Designing a nanobody against ribonuclease H

The target is ribonuclease H, an enzyme that cleaves the RNA strand of RNA–DNA hybrids.

Target sequence, possibly a single domain: MKKIYDIFVDGSSLGNPGAAGGGFIIKNTQGEVLIEKSIPFGIKTNNEAEYMALIEALQYAQNNGIRRIRIFTDSELMYRQLGGKYKVKAPNLKLLYNYTLTLLKRFEKWDIIHIHRNLNKDADRLAKQAAMEVKK

Starting nanobody: QVQLVESGGGLVRTGGSLRLSCAASGSSSDYPNMKWYRQAPGLQREWIATIWVGGMINYASSVEGRFTGSRENEETVYLYLNNLEPEDTAVYYCEVFSVESGRTYWGQGTQVTVSS

Structure prediction before any mutation:
């Protein structure tokens, strides 16, 4: 039976742009946490931090042989953009978006799911923690 | 498949500066984010900088304001180390993620030694 891993991601910025960080959590099929990461991004926009957090998670997943994933995000913009429903206009964001698509092509199966912010609290905490480290 | 060569290390006195370089080669010339790490004797490898696609850069708090990254081209990045202190003594490593292989590659490292 092929395993599907759940990836929760969030980006946070204290201002837009502002001190930014990302967080991700990867869970196995039983809901057990395999890894949590909190990553500072320096001064970035909210949307840049969201994509950067996802990129870090996808690279981690591929390095660890994870080939089938579901991505959970509270970013409606990223959800719509990666689902092909919305165009990416900002130049820096377009570069991150295109790189994200290139990474996603390496997975056997991927899906993206938009969730309410209160269902993404752990990833949000990791992102905010990293953003606060940038501010120091 | 991907070879990374770091260079520019050496012996320098406290307060000195060095420029490290990392050159990647292999089947792909597109490395949208390249990272610098360092490892001091007896310690774990420490992330210090990421150079993102589009030229965006972020630093670990321990080196921000003293170290500056830059990107020369698709395959080459630099790390400028300023105001070096003895605690900056470490082997400095470059790291890339290859989309083609789905794997991370490391260079062999370049030694930086800061004398008091």
């Amino acid at each position: 039976m092929k395993k599907i891993y759940d990836i929760f991601v969030d980006g946070s910025s204290l201002g837009n742009p502002g001190a930014a960080g990302g967080g991700f959590i990867i869970k196995n099929t039983q809901g057990e946490v395999l890894i949590e990461k909190s990553i500072p991004f320096g001064i970035k926009t909210n949307n840049e931090a969201e994509y950067m957090a996802l990129i870090e998670a996808l690279q981690y997943a591929q390095n660890n042989g994870i080939r089938r994933i579901r991505i959970f995000t509270d970013s409606e913009l990223m959800y719509r953009q990666l689902g092909g429903k919305y165009k990416v206009k900002a130049p820096n964001l377009k570069l991150l978006y295109n790189y994200t698509l290139t990474l996603l092509k390496r997975f056997e199966k991927w899906d993206i799911i938009h969730i309410h912010r209160n269902l993404n609290k752990d990833a949000d905490r990791l992102a905010k923690q990293a953003a606060m480290e940038v501010k120091k | 498949q991907v070879q990374l060569v770091e260079s520019g290390g050496g012996l320098v006195r406290t307060g000195g500066s060095l420029r490290l370089s990392c050159a990647a080669s292999g089947s792909s010339s597109d490395y949208p984010n390249m990272k610098w790490y360092r490892q001091a004797p007896g310690l774990q490898r420490e992330w210090i900088a990421t150079i993102w696609v589009g030229g965006m850069i972020n630093y670990a708090s321990s080196v921000e304001g003293r170290f500056t990254g830059s990107r020369e081209n698709e395959e080459t990045v630099y790390l400028y180390l300023n105001n070096l202190e003895p605690e900056d003594t470490a082997v400095y490593y470059c790291e890339v993620f290859s989309v083609e292989s789905g794997r991370t590659y490391w260079g062999q490292g370049t030694q930086v030694t800061v004398s008091s």

The site is a helical face beside a strand that includes target P40, F41 and K44. The target's helices offer hydrophobic M52, I55, L95, L96, Y99 and L103 among polar E56, Q59, Q62, N63 and R106. Numbering runs sequentially along each chain, without an antibody scheme.

At the start, binder K35 in CDR1 forms a salt bridge with target E56. Binder W52, V53 and M56 in CDR2 cover hydrophobic helix residues, while binder F97 and V99 in CDR3 flank target L103. Every structure and outcome here comes from computation, and none from a lab measurement. Each trial alters the parent sequence, meaning the best design so far.

Trial 1. Q: If the swaps N33L, M34F and N58S are made, does binding suffer? A: No, predicted binding improves, and all three enter the parent sequence. Binder S58 hydrogen-bonds to the target backbone at F41, where asparagine reaches P40, so the shorter side chain may fit the strand better. Binder position 33 gives up a hydrogen bond to target Q59 for glancing contacts, and position 34 has no steady contact either way. Elsewhere, binder V53 gains target Y99 and binder G102 gains a backbone hydrogen bond to target N63. No single swap can take the credit.

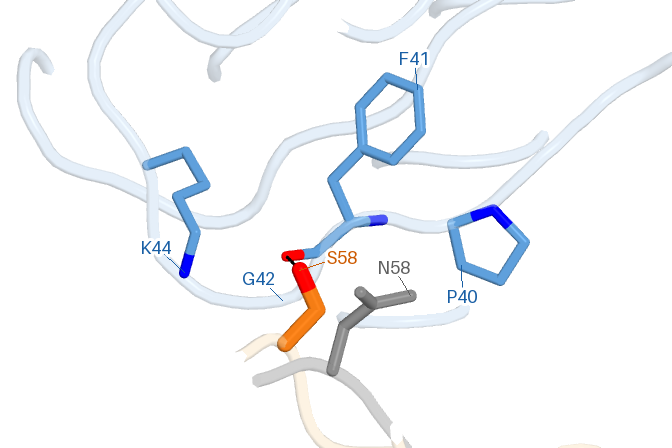
N58S beside target P40, F41, G42 and K44, with the old side chain gray, the new one orange and target residues blue. Here and below, any dashes link polar atoms that lie close in one sampled model; the text goes by what most predictions agree on, which may be fewer bonds.

Trial 2. Q: Do P32V and K35R favour or disfavour binding? A: They strongly disfavour it in the prediction. Binder V32 rests on target Y99 as proline does, and binder R35 keeps the salt bridge to target E56 while adding a hydrogen bond to target Q59. These contacts do not explain the loss.

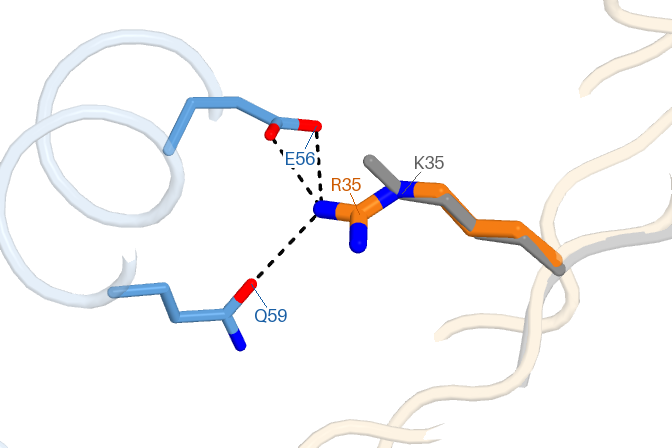
K35R with target E56 and Q59.

Trial 3. Q: What do L33F, G54K and F97L do to the interaction? A: They are predicted to loosen it, and the nanobody binds in a different pose. Binder F33 lies against target Y99, and binder position 54 grazes target G42 instead of L95. Binder position 97 leaves target Q59, Q62 and L103 for L95, perhaps because leucine lacks the broad ring that fits there.

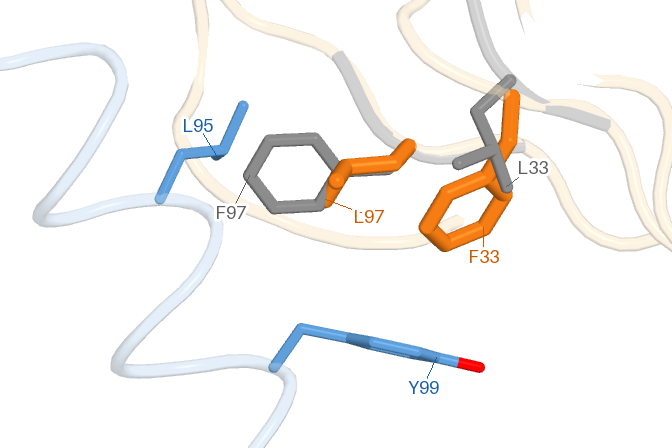
F97L and L33F with target L95 and Y99, the old binder overlaid on the new pose.

Trial 4. Q: Would binding suffer with L33E, G54V and S58T? A: Yes, predicted binding suffers badly, and no reliable pose emerges. Glutamate may be unwelcome where binder L33 brushes target I55 and Y99. Branched side chains at binder positions 54 and 58 could also crowd CDR2 near target L95 and F41.

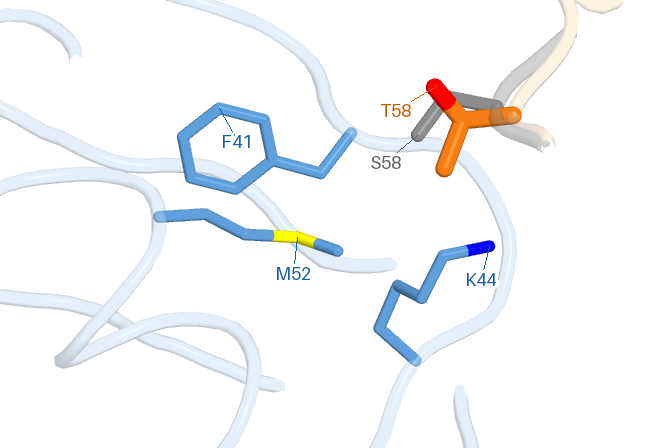
S58T overlaid on the parent's pose, with target F41, K44 and M52.

Trial 5. Q: Are L33Y and V99Y favourable or unfavourable for binding? A: They are computed to be very unfavourable, leaving the binder's placement uncertain. In the parent sequence, binder V99 nestles against target Y99, L103 and R106, and binder L33 also skims target Y99. Two new rings may be more than this area can hold.

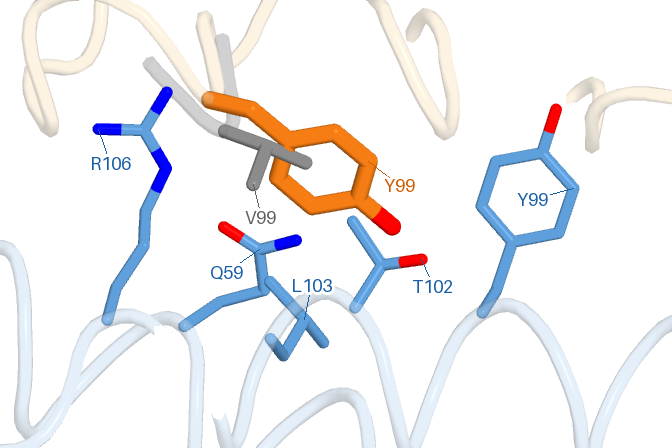
Binder V99Y among target Y99, T102, L103 and R106.

Trial 6. Q: How do L33A, F97W and E100G affect the interaction? A: The modelled interaction loosens greatly, with no trustworthy pose. Tryptophan may overfill the place of binder F97 against target Q59, Q62 and L103. The other swaps trim lightly contacting side chains, including a negative charge near target R106, so the cause stays open.

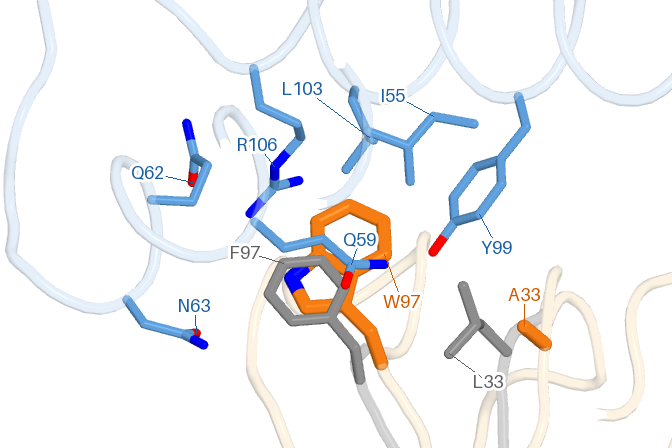
F97W and L33A with target I55, Q59, Q62, Y99 and L103.

Trial 7. Q: If S58I and Y59S are made, is binding harmed? A: Yes, severely, according to the prediction, which cannot place the binder with confidence. Isoleucine lacks the hydroxyl that binder S58 offers the backbone of target F41. Binder Y59 only grazes target G42, though its ring might support the nanobody's own fold.

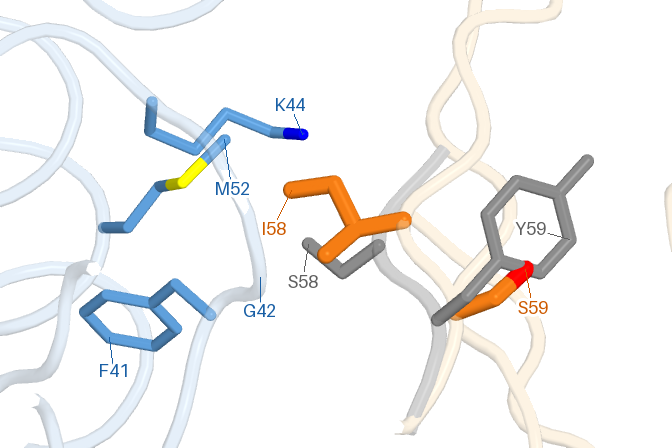
S58I and Y59S overlaid on the parent's pose, with target F41, G42, K44 and M52.

Trial 8. Q: Do W52N and S58M work for or against binding? A: They work heavily against predicted binding, and the pose is unresolved. Binder W52 spans target F41, M52, I55 and E56, bridging strand and helix, and a small polar asparagine probably cannot cover that surface. Methionine also removes the hydroxyl at binder position 58.

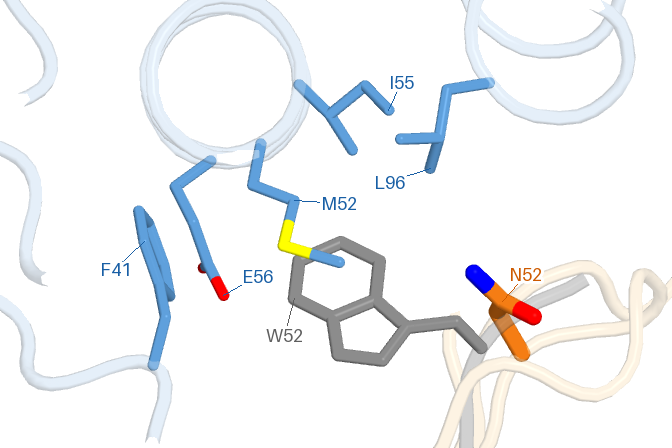
W52N overlaid on the parent's pose, with target F41, M52, I55, E56 and L96.

Trial 9. Q: What happens to the interaction with F97Y and G102A? A: It is expected to loosen sharply. Binder Y97 still lies on target Q59 and L103 and now hydrogen-bonds to target Q62. However, binder position 102 loses its backbone hydrogen bond with target N63, and binder W52 trades target E56 for L96. The new hydrogen bond apparently does not offset the other changes.

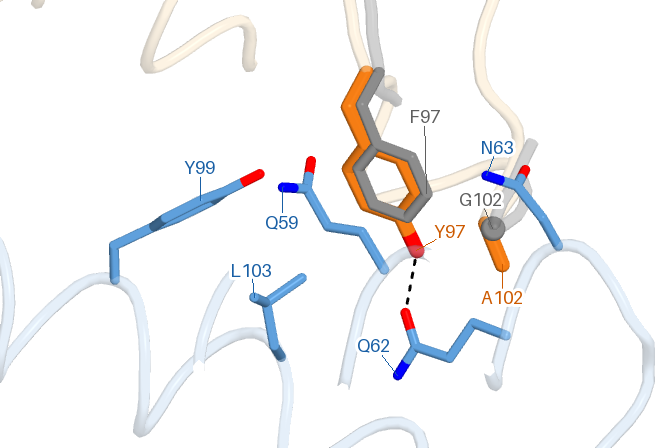
F97Y and G102A with target Q59, Q62, N63 and L103.

Trial 10. Q: Would P32L and G54F weaken binding? A: Yes, computed binding falls a long way, with no dependable pose. Binder P32 ordinarily sits on target Y99, and binder G54 just reaches target L95. Both swaps add bulk and replace residues with unusual backbone preferences, so either crowding or altered loop shape could be responsible.

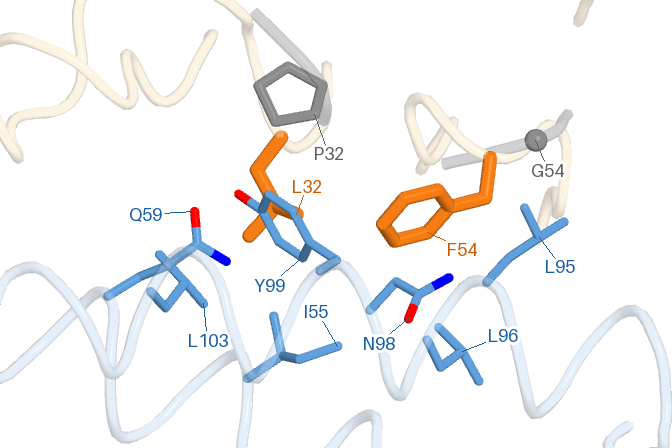
P32L and G54F overlaid on the parent's pose, with target L95, L96, N98 and Y99.

Trial 11. Q: Does F97Y paired with R103A favour or disfavour binding? A: It strongly disfavours predicted binding, and the pose shifts. Binder position 97 moves from target Q59, Q62 and L103 to Y99, and binder position 103 loses its faint touch on target N63. Binder W52 leaves target F41, and binder V53 leaves target L95 and Y99. Together with trial 9, this casts suspicion on the added hydroxyl, although neither trial isolates it.

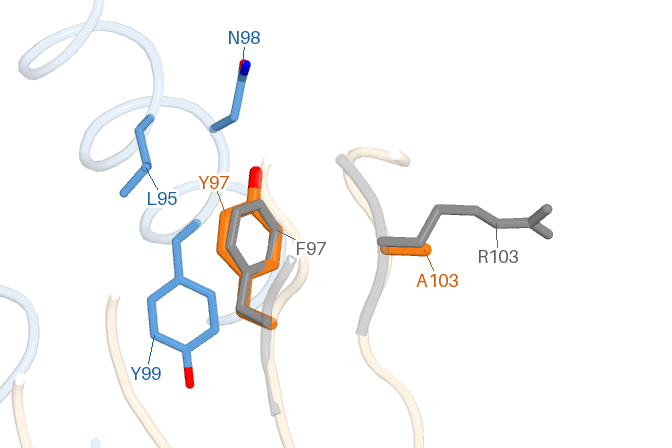
F97Y and R103A with target L95, N98 and Y99, the old binder overlaid on the new pose.

Trial 12. Q: What do V53D and G54P do to the interaction? A: They loosen it greatly in the model. Binder V53 covers target L95, L96 and Y99, whereas aspartate keeps only the tyrosine, and binder P54 makes no lasting contact. A charge beside two leucines is probably costly, since it sheds water without finding a partner, and proline may distort the loop.

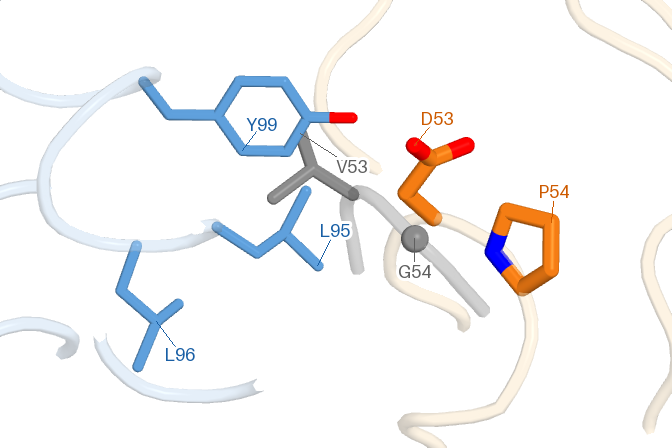
V53D and G54P with target L95, L96 and Y99.

Trial 13. Q: If I57T and G102P are made, does binding suffer? A: No, it is predicted to improve, and both swaps join the parent sequence. Binder position 57 keeps its backbone hydrogen bond to target K44. Binder P102 gives up glycine's hydrogen bond with target N63 and leans on target Q62, possibly stiffening CDR3 as well. Binder M56 regains target M52, while binder V53 loses target Y99. The gain belongs to the pair.

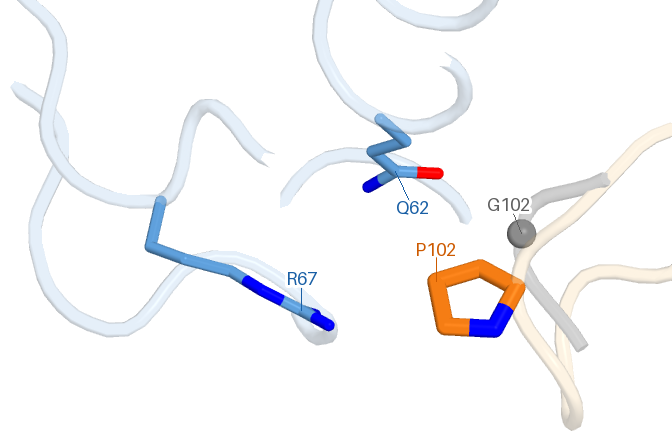
G102P with target Q62 and R67.

Trial 14. Q: Do L33P and K35Y help or hinder binding? A: They hinder modelled binding, and the nanobody takes a different pose. Binder position 33 loses its contact with target Y99, which binder Y35 now meets instead. Tyrosine cannot replace the salt bridge from binder K35 to target E56, which may help orient the nanobody.

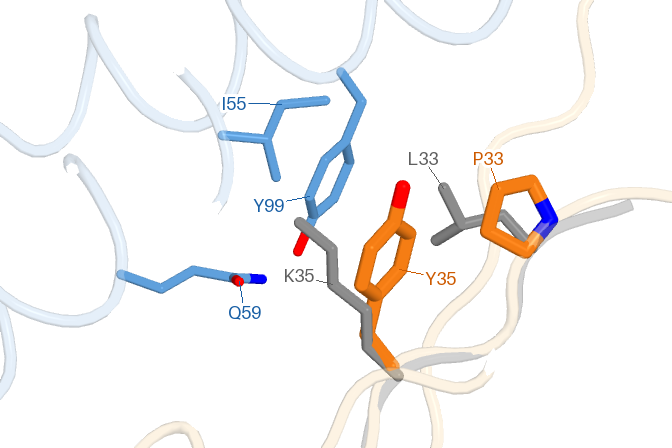
K35Y and L33P with target I55, Q59 and Y99, the old binder overlaid on the new pose.

Trial 15. Q: How does the interaction respond to V53T and V99I? A: It is predicted to loosen. Binder T53 only skims target L95, where valine presses on both L95 and L96. Since the two side chains are similar in shape, polarity is a plausible cause. Binder I99 keeps its packing but loses the backbone hydrogen bond to target R106, and binder W52 slides from target F41, M52 and E56 toward the two leucines.

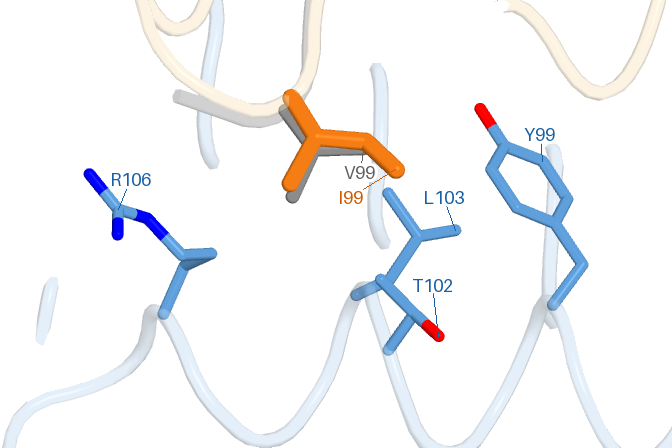
Binder V99I with target Y99, T102, L103 and R106.

Trial 16. Q: Would binding suffer with T57V, S58D and P102Q? A: Yes, predicted binding drops steeply, and no pose is convincing. Aspartate at binder position 58 cannot normally donate a hydrogen bond as serine can, which may matter beside the backbone of target F41. Glutamine removes the proline ring from target Q62, while the bond from binder position 57 to target K44 uses backbone atoms that valine retains.

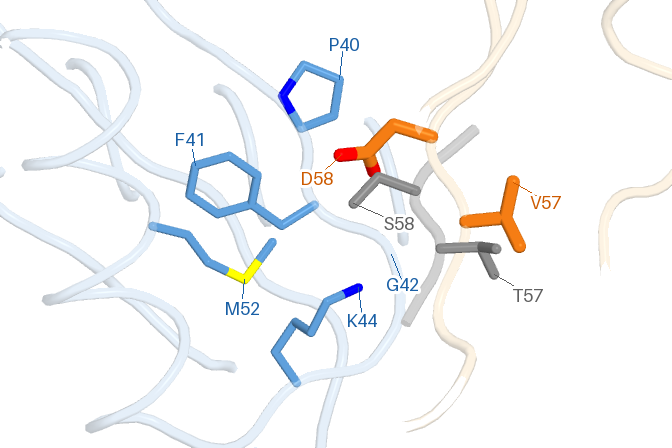
S58D and T57V with target P40, F41, G42, K44 and M52.

Trial 17. Q: Do G55D and S101E favour or disfavour binding? A: They favour predicted binding, and both are kept. Binder position 55 has no steady target contact before or after. Binder E101 just reaches target R106, which serine does not, and binder V53 regains target Y99. Attraction between opposite charges may contribute, but such small contact changes do not clearly explain the gain.

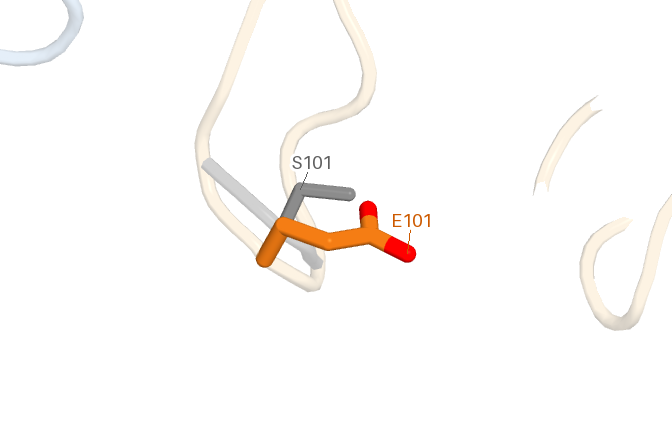
S101E, with no target residue near enough to be drawn.

The best design overall comes from trial 17 and carries N33L, M34F, G55D, I57T, N58S, S101E and G102P. Its predicted binding is far better than that of the starting nanobody, and its interface is modelled with confidence.

Final nanobody: QVQLVESGGGLVRTGGSLRLSCAASGSSSDYPLFKWYRQAPGLQREWIATIWVGDMTSYASSVEGRFTGSRENEETVYLYLNNLEPEDTAVYYCEVFSVEEPRTYWGQGTQVTVSS

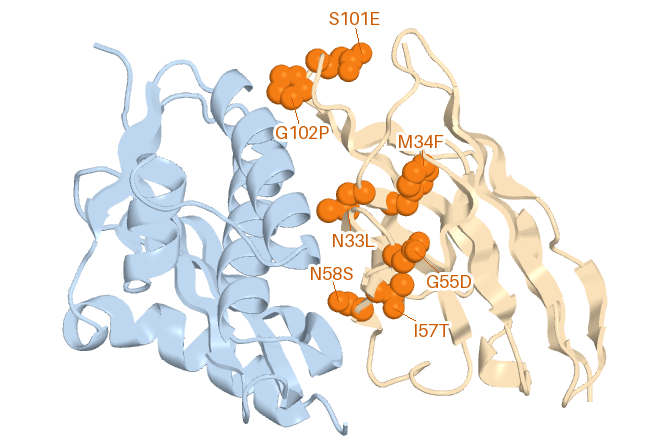
The whole final complex, with the target pale blue, the binder pale orange and side chains that differ from the start as orange spheres.

What does this target want from a binder? The predictions favour a hydrophobic centre in CDR2: a broad ring at binder W52 over target F41, M52 and I55, nonpolar binder V53 on target L95 and L96, and binder M56 on target M52 and L96. In the other loops, they favour binder P32 and L33 against target Y99, an unsubstituted ring at binder F97 against target Q59, Q62 and L103, compact binder V99 beside target Y99 and R106, and binder P102 on target Q62.

Around that packing, the favoured polar links run from positively charged binder K35 to target E56, from the small hydroxyl side chain of binder S58 to the target F41 backbone, and from binder T104 to target N63. The binder backbone adds hydrogen bonds to target K44 and R106.

The predictions argue against polarity at binder position 53, replacing binder G54, shrinking binder W52, enlarging binder S58 or V99, and even conservative changes to binder K35 or F97. Because every swap is tested alongside others, each of these preferences remains an inference.